The target is an acylphosphatase from a bacterium, a small enzyme of the family that hydrolyzes acyl phosphates; the sequence shown may be one domain of a longer protein.

Target sequence: MKHINIRITGKVQGVSFRATTKAIADQMSVRGIVRNEKDGTLYLEAEGDEASLEVFEEWCHEGPDRAKIETVEVTPGEMKNYRNFEIIKR

The site lies on strand residues I33, R35 and N36 and on E86, I87 and I88, which lead into the chain's end at K89 and R90. Loop residues Q13, K38, K80 and Y82 surround it, with R18 nearby. The surface is strongly basic, with a greasy patch around I33 and I88 and two acids, E37 and E86.

The binder is an antibody Fv. H: marks its heavy chain and L: its light chain; residues without a prefix belong to the target. Numbering runs sequentially along each chain, not by an antibody scheme. The structures and the binding outcomes described here are all computed, and none has been measured.

Starting design (VH, then VL): VH: QVQLQQSGAELARPGASVKLSCKASGYNITSYYTNWVKQRTGQGLEWIGEIATLIDKIYYNEKFKGKATLTADKSSSTAYMQLSSLTSEDSAVYFCTRKALFISRPDEDFDYWGQGTLVTVSA VL: QAVVTQESALTTSPGETVTLTCRSSTGAITTSNYANWVQEKPDHLFTGLIGGTSNRIPGVPARFSGSLIGDKAALTITGAQTEDEAIYFCALLYIDYVVFGGGTKLTVL

The two are predicted to dock like this:
Amino acid sequence: MKHINIRITGKVQGVSFRATTKAIADQMSVRGIVRNEKDGTLYLEAEGDEASLEVFEEWCHEGPDRAKIETVEVTPGEMKNYRNFEIIKR
Amino acid sequence: QVQLQQSGAELARPGASVKLSCKASGYNITSYYTNWVKQRTGQGLEWIGEIATLIDKIYYNEKFKGKATLTADKSSSTAYMQLSSLTSEDSAVYFCTRKALFISRPDEDFDYWGQGTLVTVSA
Amino acid sequence: QAVVTQESALTTSPGETVTLTCRSSTGAITTSNYANWVQEKPDHLFTGLIGGTSNRIPGVPARFSGSLIGDKAALTITGAQTEDEAIYFCALLYIDYVVFGGGTKLTVL
């Protein structure tokens, strides 16, 4: 079980990114959070086994059809032991 | 049973600081924003800010930056708000209330409120 | 920051349907604003009614409903009762802040 933090830049808000990401995370048993940031970026934390996180990261580079992704920054982080993958209200 | 129990009334002099508490019971404080709200007599509600320990976020109303400082102690299930450099404008009743962190809980926003803490600032 | 506006006062009678509205200075209210409705009774007794635009909070009577009507959020009380006399606040969520409306005093005569 590992924890990664992800920041995605581009046209990534208002394009169903958060909802689609939750659906994919639930299918892969990836836990964590996703939220919009005021600066227009998308911030995620993801926890899971290495194989699941690898596929989840690939999703973050693809995004939903309406998204225009510029950068995806991934950094390791400490486990918070999220029980589910949840969308943060904002 | 969800309950938010606030600390007792405060009487303070101008320039002093007070620290208000809000003890949560009946739920896991980490999965919620704890919100603070100001109500002066004859005025509506002013949102001060909110804190969520799970995601390490604190948000402030711009008007209250530098005035209010929000903290929380996960182990005691207690949120705190410190008001600094008090003036008569800070005399009000202050409430804590919760808002669910996750969109999966749409019916747990501002559902429970503390009883309020009266702060009186007098010379 | 957004300014959130509500009717200052409304009067209704027992059994009547009344609708309170909430509008934002920034434009149309959408489901992304997670409109909330809160009731204040004397003395400083606050209880939540509606969260996320239309989700009735457990224990709230079925006569209370929330919706979006045009550009505004709305709280409808279908069959108002005398105990519904109270002040009603809406709250809107934005990306990094929350705004409460000025409140509507509902009188039931």

In this starting model, CDR-H3 runs beside the target strand, where H:L101 and H:I103 pair backbone to backbone with K89 and I87. CDR-H2 covers I33, K80 and Y82, while the light chain sits over K38 and K89. The incumbent is the best design at any given moment, beginning with this one.

## Variant 1: H:I103E + H:S104D

Both positions are in CDR-H3. H:I103 pairs with the backbone of I87 and rests against I87 and K89; H:S104 hydrogen-bonds to E86. The replacements make both side chains acidic.

The H:I103E + H:S104D variant is predicted to show binding on par with the incumbent, which stays in place. H:E103 keeps the backbone pairing but loses its contact with K89, while H:D104 now sets a negative charge near that of E86. That repulsion probably offers little benefit, yet the prediction suggests the site tolerates it.

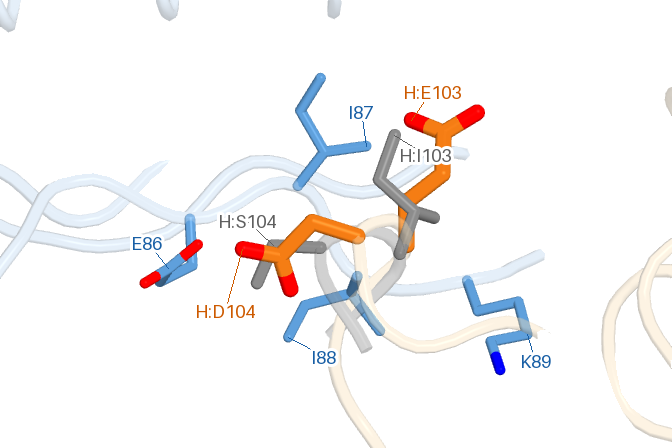
Close-up of H:I103E + H:S104D with E86, I87, I88 and K89; the old side chains are gray, the new ones orange and the target's residues blue. The close-ups each come from a single predicted structure, whose polar contacts are dashed; some don't hold up in repeat predictions, and the text doesn't count them.

## Variant 2: H:S104R

The same serine, with its hydrogen bond to E86, is now replaced alone by arginine, a long, positively charged residue.

In silico, H:S104R should lower affinity for the target by a wide margin, so the incumbent is unchanged. The model no longer settles on a reliable bound arrangement, which leaves no new contacts to interpret. Opposite charge alone might have favored arginine beside E86, so the likelier problem is its bulk where a small serine had fitted.

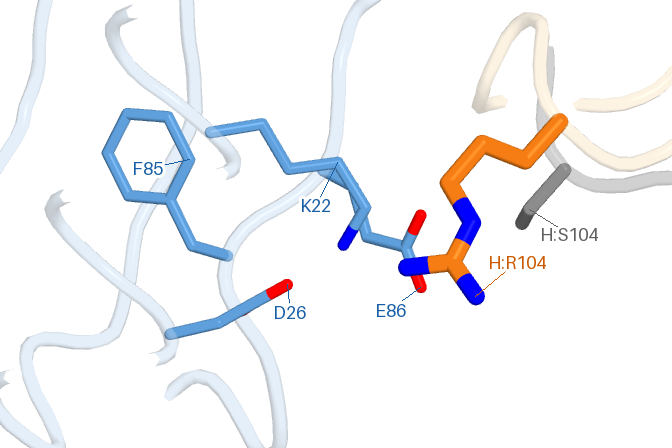
Close-up of H:S104R, laid onto the earlier design's pose, with K22, D26, F85 and E86.

## Variant 3: L:Y94E

L:Y94 sits in CDR-L3 and makes only marginal contact with R90. Glutamate replaces its aromatic ring with a negative charge.

L:Y94E may render the binder more potent at binding the target than the incumbent, and the replacement is carried forward. L:E94 gains a hydrogen bond to R90, but through its backbone rather than its new side chain. An acid may suit this basic neighborhood in a general way, though the contacts only partly account for the gain.

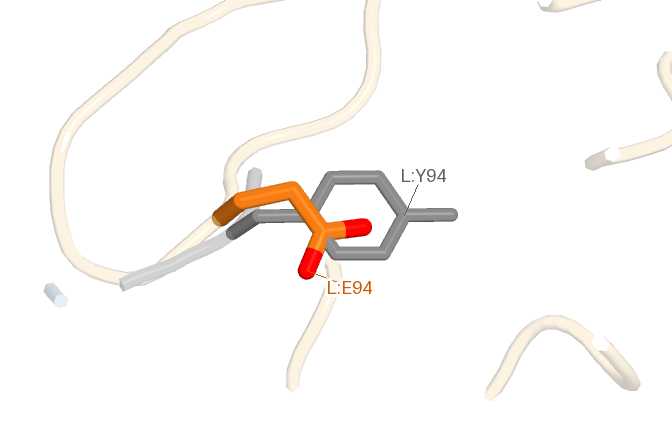
Close-up of L:Y94E, with no target residue close enough to be drawn.

## Variant 4: H:K99D + L:I95Y

H:K99, in CDR-H3, places its positive charge near that of R90. L:I95, in CDR-L3, lies against E37 and K38 and forms a backbone hydrogen bond to R90.

The H:K99D + L:I95Y variant is predicted to show stronger binding than the incumbent, and both replacements are carried forward. H:D99 turns a repulsion into salt bridges with K89 and R90. L:Y95 still covers E37 and K38, and its side chain adds hydrogen bonds to the backbone of N36, E37 and K38. H:Y33 and H:Y59 also pick up hydrogen bonds to the backbone of R90. The reversed charge is a likely contributor, but the two replacements came together and cannot be credited separately.

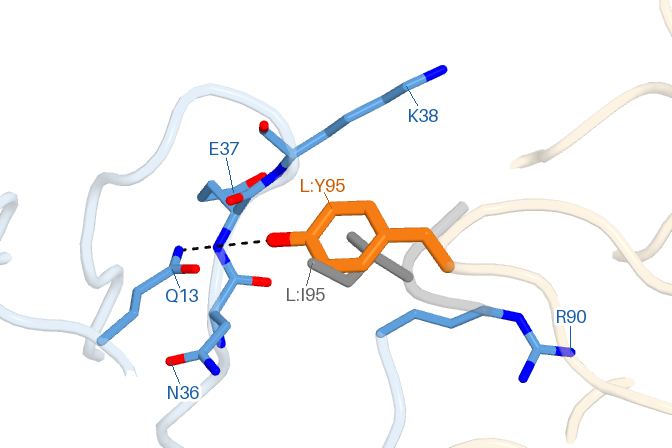
Close-up of L:I95Y with Q13, N36, E37, K38 and R90.

## Variant 5: H:Y33R

H:Y33, in CDR-H1, lies against R90 and hydrogen-bonds to its backbone. Arginine keeps the length but brings a positive charge to a basic surface.

In silico, H:Y33R should not alter affinity for the target, and the incumbent stands. H:R33 still covers R90 and now hydrogen-bonds to the backbone of K89, but it sits near the like charges of R35 and R90. H:Y59 lets go of R90 and bonds to R35 instead. New polar contacts may be offsetting the repulsion.

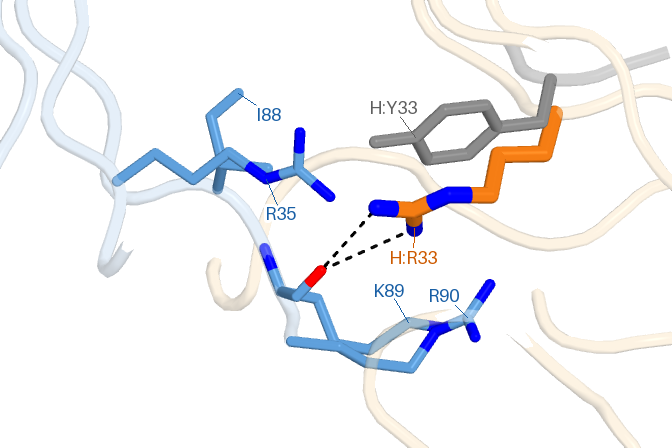
Close-up of H:Y33R with R35, I88, K89 and R90.

## Variant 6: H:L54I + H:K57D

Both residues are in CDR-H2. H:L54 lies on Y82 and makes a backbone hydrogen bond to K80; H:K57 faces the like charge of R35.

H:L54I + H:K57D may render the binder equally potent, relative to the incumbent, at binding the target, so neither replacement is kept. H:I54 preserves both of leucine's contacts, and H:D57 forms a salt bridge with R35. Elsewhere, the salt bridge from H:D56 to K80 disappears, as do the hydrogen bonds from H:Y33 and H:Y59 to R90. Those losses may cancel the improved charge pairing.

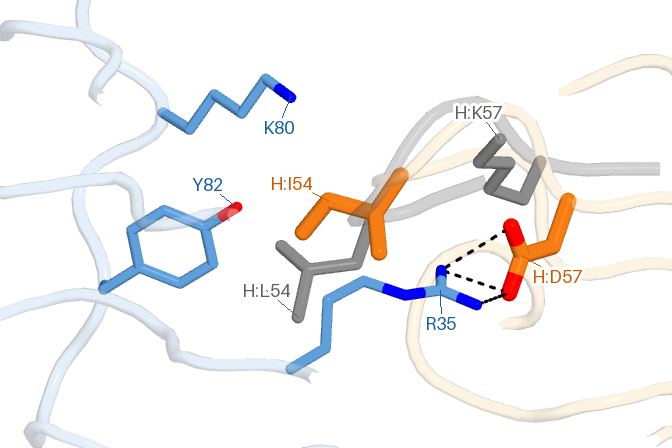
Close-up of H:L54I + H:K57D with R35, K80 and Y82.

## Variant 7: H:Y59D + L:Y34W

H:Y59, in CDR-H2, lies against R90 and hydrogen-bonds to its backbone. L:Y34, in CDR-L1, covers K89.

The H:Y59D + L:Y34W variant is expected to show binding on par with the incumbent, which remains. H:D59 has no lasting contact with the target, despite the basic surroundings, while L:W34 covers K89 much as tyrosine did. H:E50 now also lies against R90, and H:K57 hydrogen-bonds to its backbone, which may make up for the lost tyrosine.

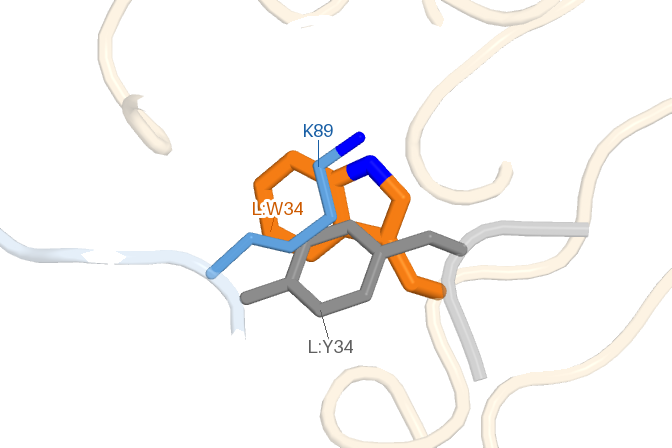
Close-up of L:Y34W with K89.

## Variant 8: H:Y33H + L:Y34F

H:Y33 again starts with its packing and hydrogen bond at R90, and L:Y34 with its cover over K89. Histidine is smaller than tyrosine, and phenylalanine lacks tyrosine's hydroxyl.

In silico, H:Y33H + L:Y34F should lower affinity for the target, and the incumbent holds. Both new side chains still touch their old partners, but H:H33 loses the hydrogen bond to R90. The salt bridge from H:D56 to K80 also goes, although H:K57 gains one with E37. Poorer polar contact around R90 is a plausible reason, with neither replacement singled out.

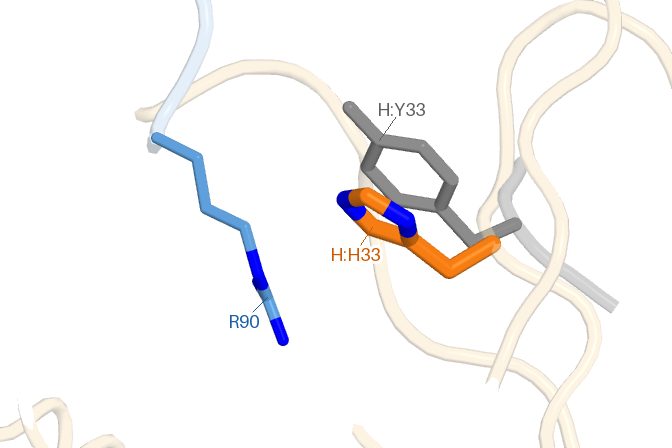
Close-up of H:Y33H with R90.

## Variant 9: H:L101W + L:D96N

H:L101, in CDR-H3, sits on I88 and pairs with the backbone of K89. L:D96, in CDR-L3, packs against K38 and forms a salt bridge with it.

H:L101W + L:D96N may render the binder far less potent than the incumbent at binding the target, so both replacements are dropped. H:W101 spreads across I33, Y82 and I88 and keeps the backbone pairing, but H:F102 loses its contact with I88. L:N96 is neutral, gives up the salt bridge and only grazes R90. Lost charge pairing could contribute, as could tryptophan's bulk; the pair does not separate them.

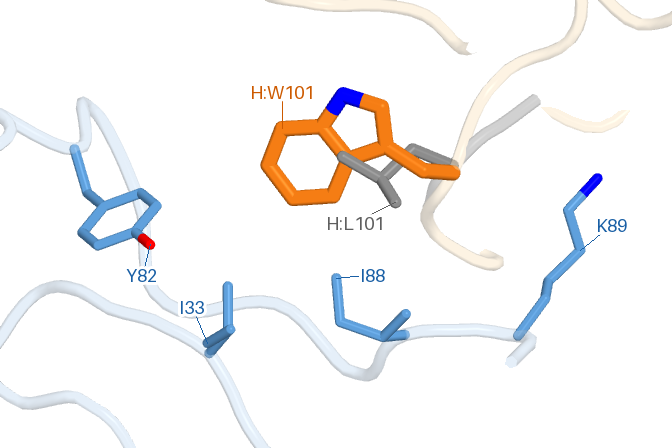
Close-up of H:L101W with I33, Y82, I88 and K89.

## Variant 10: H:L101T + L:Y34Q

H:L101 is again on I88 and paired with K89, and L:Y34 again covers K89. Both replacements are polar and lack an aromatic ring.

The H:L101T + L:Y34Q variant is predicted to show far weaker binding than the incumbent, which is retained. On paper, both new residues keep the contacts of the old ones, so the listed contacts do not explain so large a drop. Threonine is smaller and less greasy than leucine, and may cover I88 less well.

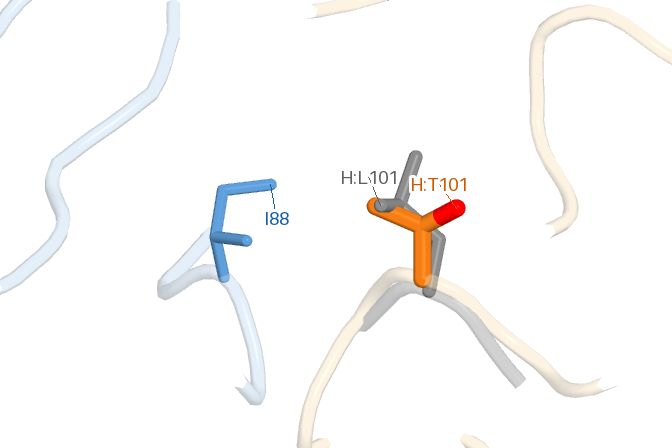
Close-up of H:L101T with I88.

## Variant 11: H:Y33G + H:A100L

H:Y33 holds R90 by packing and a hydrogen bond. H:A100, in CDR-H3, makes a backbone hydrogen bond to K89. One replacement removes a side chain and the other enlarges one.

In silico, H:Y33G + H:A100L should lower affinity for the target substantially, and the incumbent is kept. H:G33 has no steady contact left, and the backbone bond at position 100 shifts to R90. H:D99 loses its salt bridge with K89, while H:R105 gains one with E86. Glycine cannot replace the tyrosine's contacts, but the share owed to leucine is unknown.

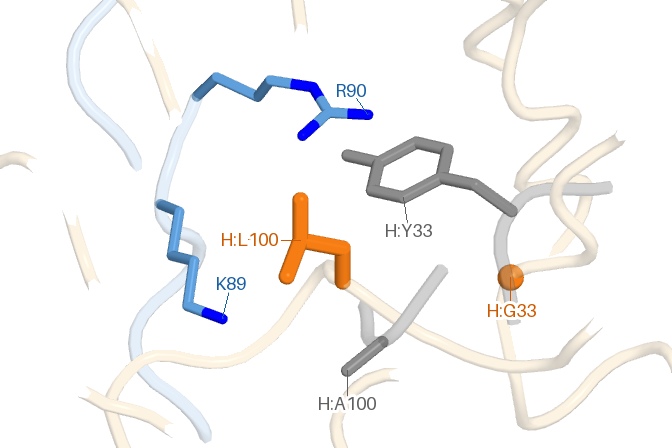
Close-up of H:A100L + H:Y33G with K89 and R90.

## Variant 12: H:L54W + L:Y34L

H:L54 rests on Y82 and makes its backbone hydrogen bond to K80; L:Y34 covers K89. Tryptophan adds bulk at the first position, and leucine removes the ring at the second.

H:L54W + L:Y34L may render the binder less potent, relative to the incumbent, at binding the target, and neither replacement advances. All the listed contacts of the two old residues survive, so they offer no explanation. Tryptophan's extra size beside Y82 is one possible cause.

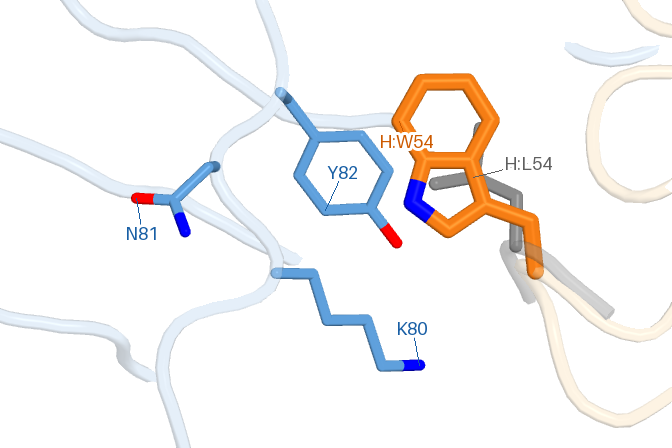
Close-up of H:L54W with K80, N81 and Y82.

## Variant 13: H:I103T

H:I103 pairs with the backbone of I87 and rests against I87 and K89. Threonine, tried here alone, is smaller and carries a hydroxyl.

The H:I103T variant is predicted to show binding on par with the incumbent, which is not displaced. H:T103 keeps the backbone pairing, adds a side-chain hydrogen bond to the backbone of I87 and touches I87, I88 and K89. H:Y59 loses its hydrogen bond to R90. The polar gain may simply balance that loss and the reduced greasy surface.

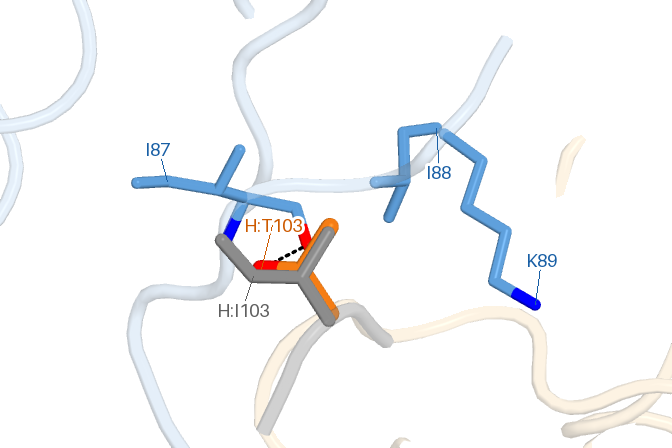
Close-up of H:I103T with I87, I88 and K89.

## Variant 14: L:L93E + L:Y95I

Both residues are in CDR-L3. L:L93 lies against R90; L:Y95 covers E37 and K38 and hydrogen-bonds to the backbone of N36, E37 and K38.

In silico, L:L93E + L:Y95I should not alter affinity for the target, so the incumbent keeps both original residues. L:E93 forms salt bridges with K89 and R90. L:I95 still covers E37 and K38 but cannot make tyrosine's side-chain hydrogen bonds, and H:Y59 loses its hold on R90. New charge pairing may be offset by these losses.

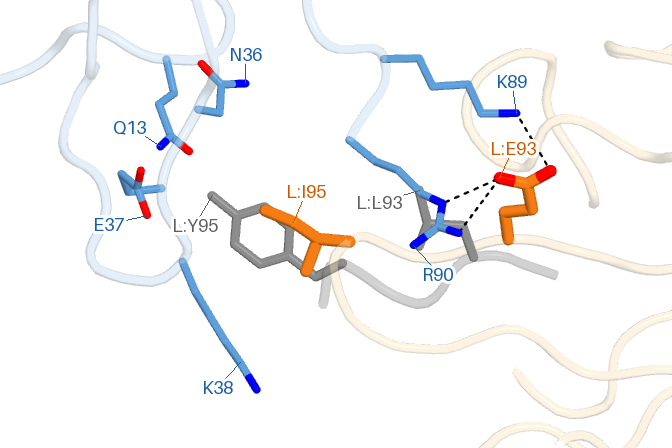
Close-up of L:Y95I + L:L93E with Q13, N36, E37, K38, K89 and R90.

## Variant 15: H:L54F + L:D96Y

H:L54 starts with its contact on Y82 and its backbone bond to K80, and L:D96 with its salt bridge to K38.

H:L54F + L:D96Y may render the binder less potent at binding the target than the incumbent, which carries on unchanged. H:F54 keeps Y82 but loses the bond to K80. L:Y96 touches K38 and R90 and hydrogen-bonds to the backbone of N36, yet it has no charge to pair with K38. The salt bridge from H:D56 to K80 is missing too. Reduced charge pairing with the lysines is a reasonable suspect.

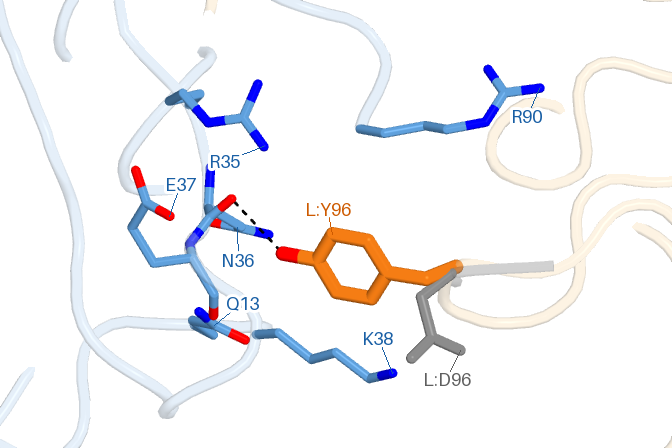
Close-up of L:D96Y, with the old binder laid onto the new pose, showing Q13, R35, N36, E37, K38 and R90.

## Variant 16: H:L101G + L:Y95E

H:L101 covers I88 and pairs with K89; L:Y95 lies on E37 and K38 and bonds to the backbone from N36 to K38.

The H:L101G + L:Y95E variant is predicted to show much weaker binding than the incumbent, which survives intact. H:G101 keeps the backbone pairing but has no side chain to cover I88. L:E95 loses its predecessor's contacts and only skims R90, and H:Y33 loses its contacts there. Missing greasy cover probably matters, but the double replacement leaves its share open.

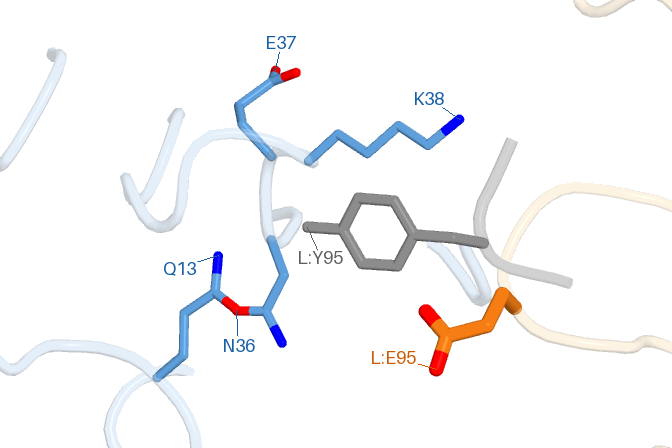
Close-up of L:Y95E with Q13, N36, E37 and K38.

## Variant 17: H:A52V + L:L93E

H:A52, in CDR-H2, has no steady contact with the target. L:L93 lies against R90, and glutamate is tried there again, this time with L:Y95 left in place.

In silico, H:A52V + L:L93E should raise affinity for the target, and both replacements are adopted. H:V52 still touches nothing consistently, while L:E93 packs against K89 and R90 and forms salt bridges with both. This comes despite the loss of two contacts to K80, from H:L54 and H:D56. The added negative charge is the likelier source of the gain, but valine's part cannot be ruled out.

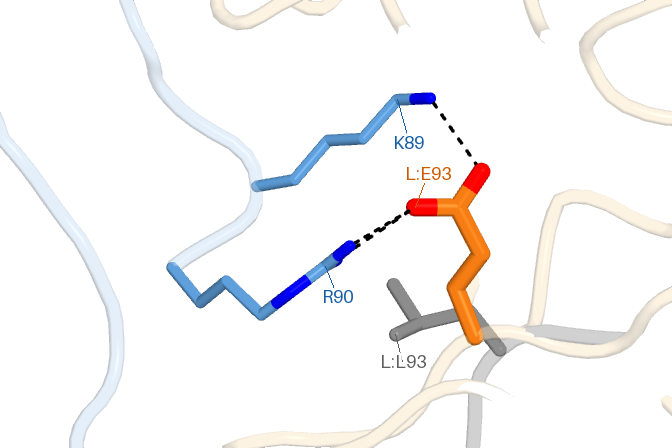
Close-up of L:L93E with K89 and R90.

## The overall best design

The best design is the one reached with H:A52V + L:L93E. It also carries H:K99D, L:Y94E and L:I95Y, and is predicted to bind far better than the starting antibody.

Final design (VH, then VL): VH: QVQLQQSGAELARPGASVKLSCKASGYNITSYYTNWVKQRTGQGLEWIGEIVTLIDKIYYNEKFKGKATLTADKSSSTAYMQLSSLTSEDSAVYFCTRDALFISRPDEDFDYWGQGTLVTVSA VL: QAVVTQESALTTSPGETVTLTCRSSTGAITTSNYANWVQEKPDHLFTGLIGGTSNRIPGVPARFSGSLIGDKAALTITGAQTEDEAIYFCALEEYDYVVFGGGTKLTVL

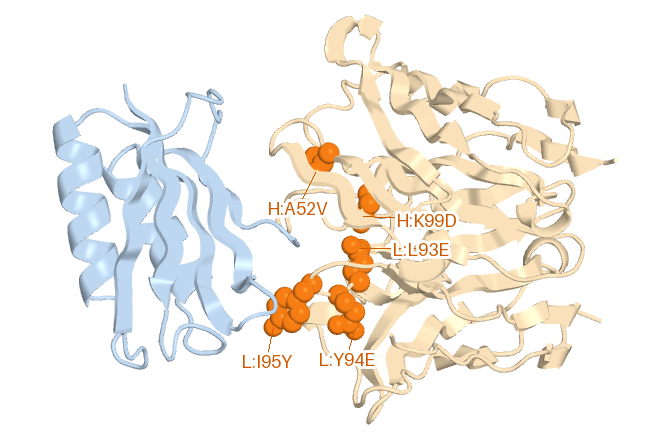
The whole final complex, with the target pale blue, the binder pale orange and the side chains that differ from the start shown as orange spheres.

## What this target wants from a binder

The predictions favor acids facing the basic end of the chain. H:E50, H:D99 and L:E93 pair with K89 or R90, and L:D96 pairs with K38. L:Y94E is the one gain isolated to a single replacement, though its side chain makes no direct contact. Charge matching is not enough by itself: H:Y59D finds no partner, and H:K57D gains a salt bridge without a predicted benefit, each within a pair.

At the greasy patch, the predictions favor keeping leucine at H:101 over I88. Tryptophan, threonine and glycine all accompany large predicted losses, though always beside a second replacement. At H:54, leucine or isoleucine looks preferable to phenylalanine or tryptophan, with the same caution. H:103 is more forgiving, since threonine alone is predicted to match isoleucine.

H:S104 calls for a small side chain: arginine alone is predicted to be very damaging, while aspartate is tolerated in a pair. H:Y33 is best left as tyrosine or perhaps arginine; histidine and glycine appear only in pairs with predicted losses. Tyrosine at L:95 serves N36 to K38 well, isoleucine may be tolerated, and glutamate is doubtful. L:Y34 remains unresolved, because every replacement there came with another.

Overall, the computed results favor acids near K38, K89 and R90, a leucine on I88 and a small residue beside E86. They advise against bulk at H:104 and against giving up the leucine at H:101.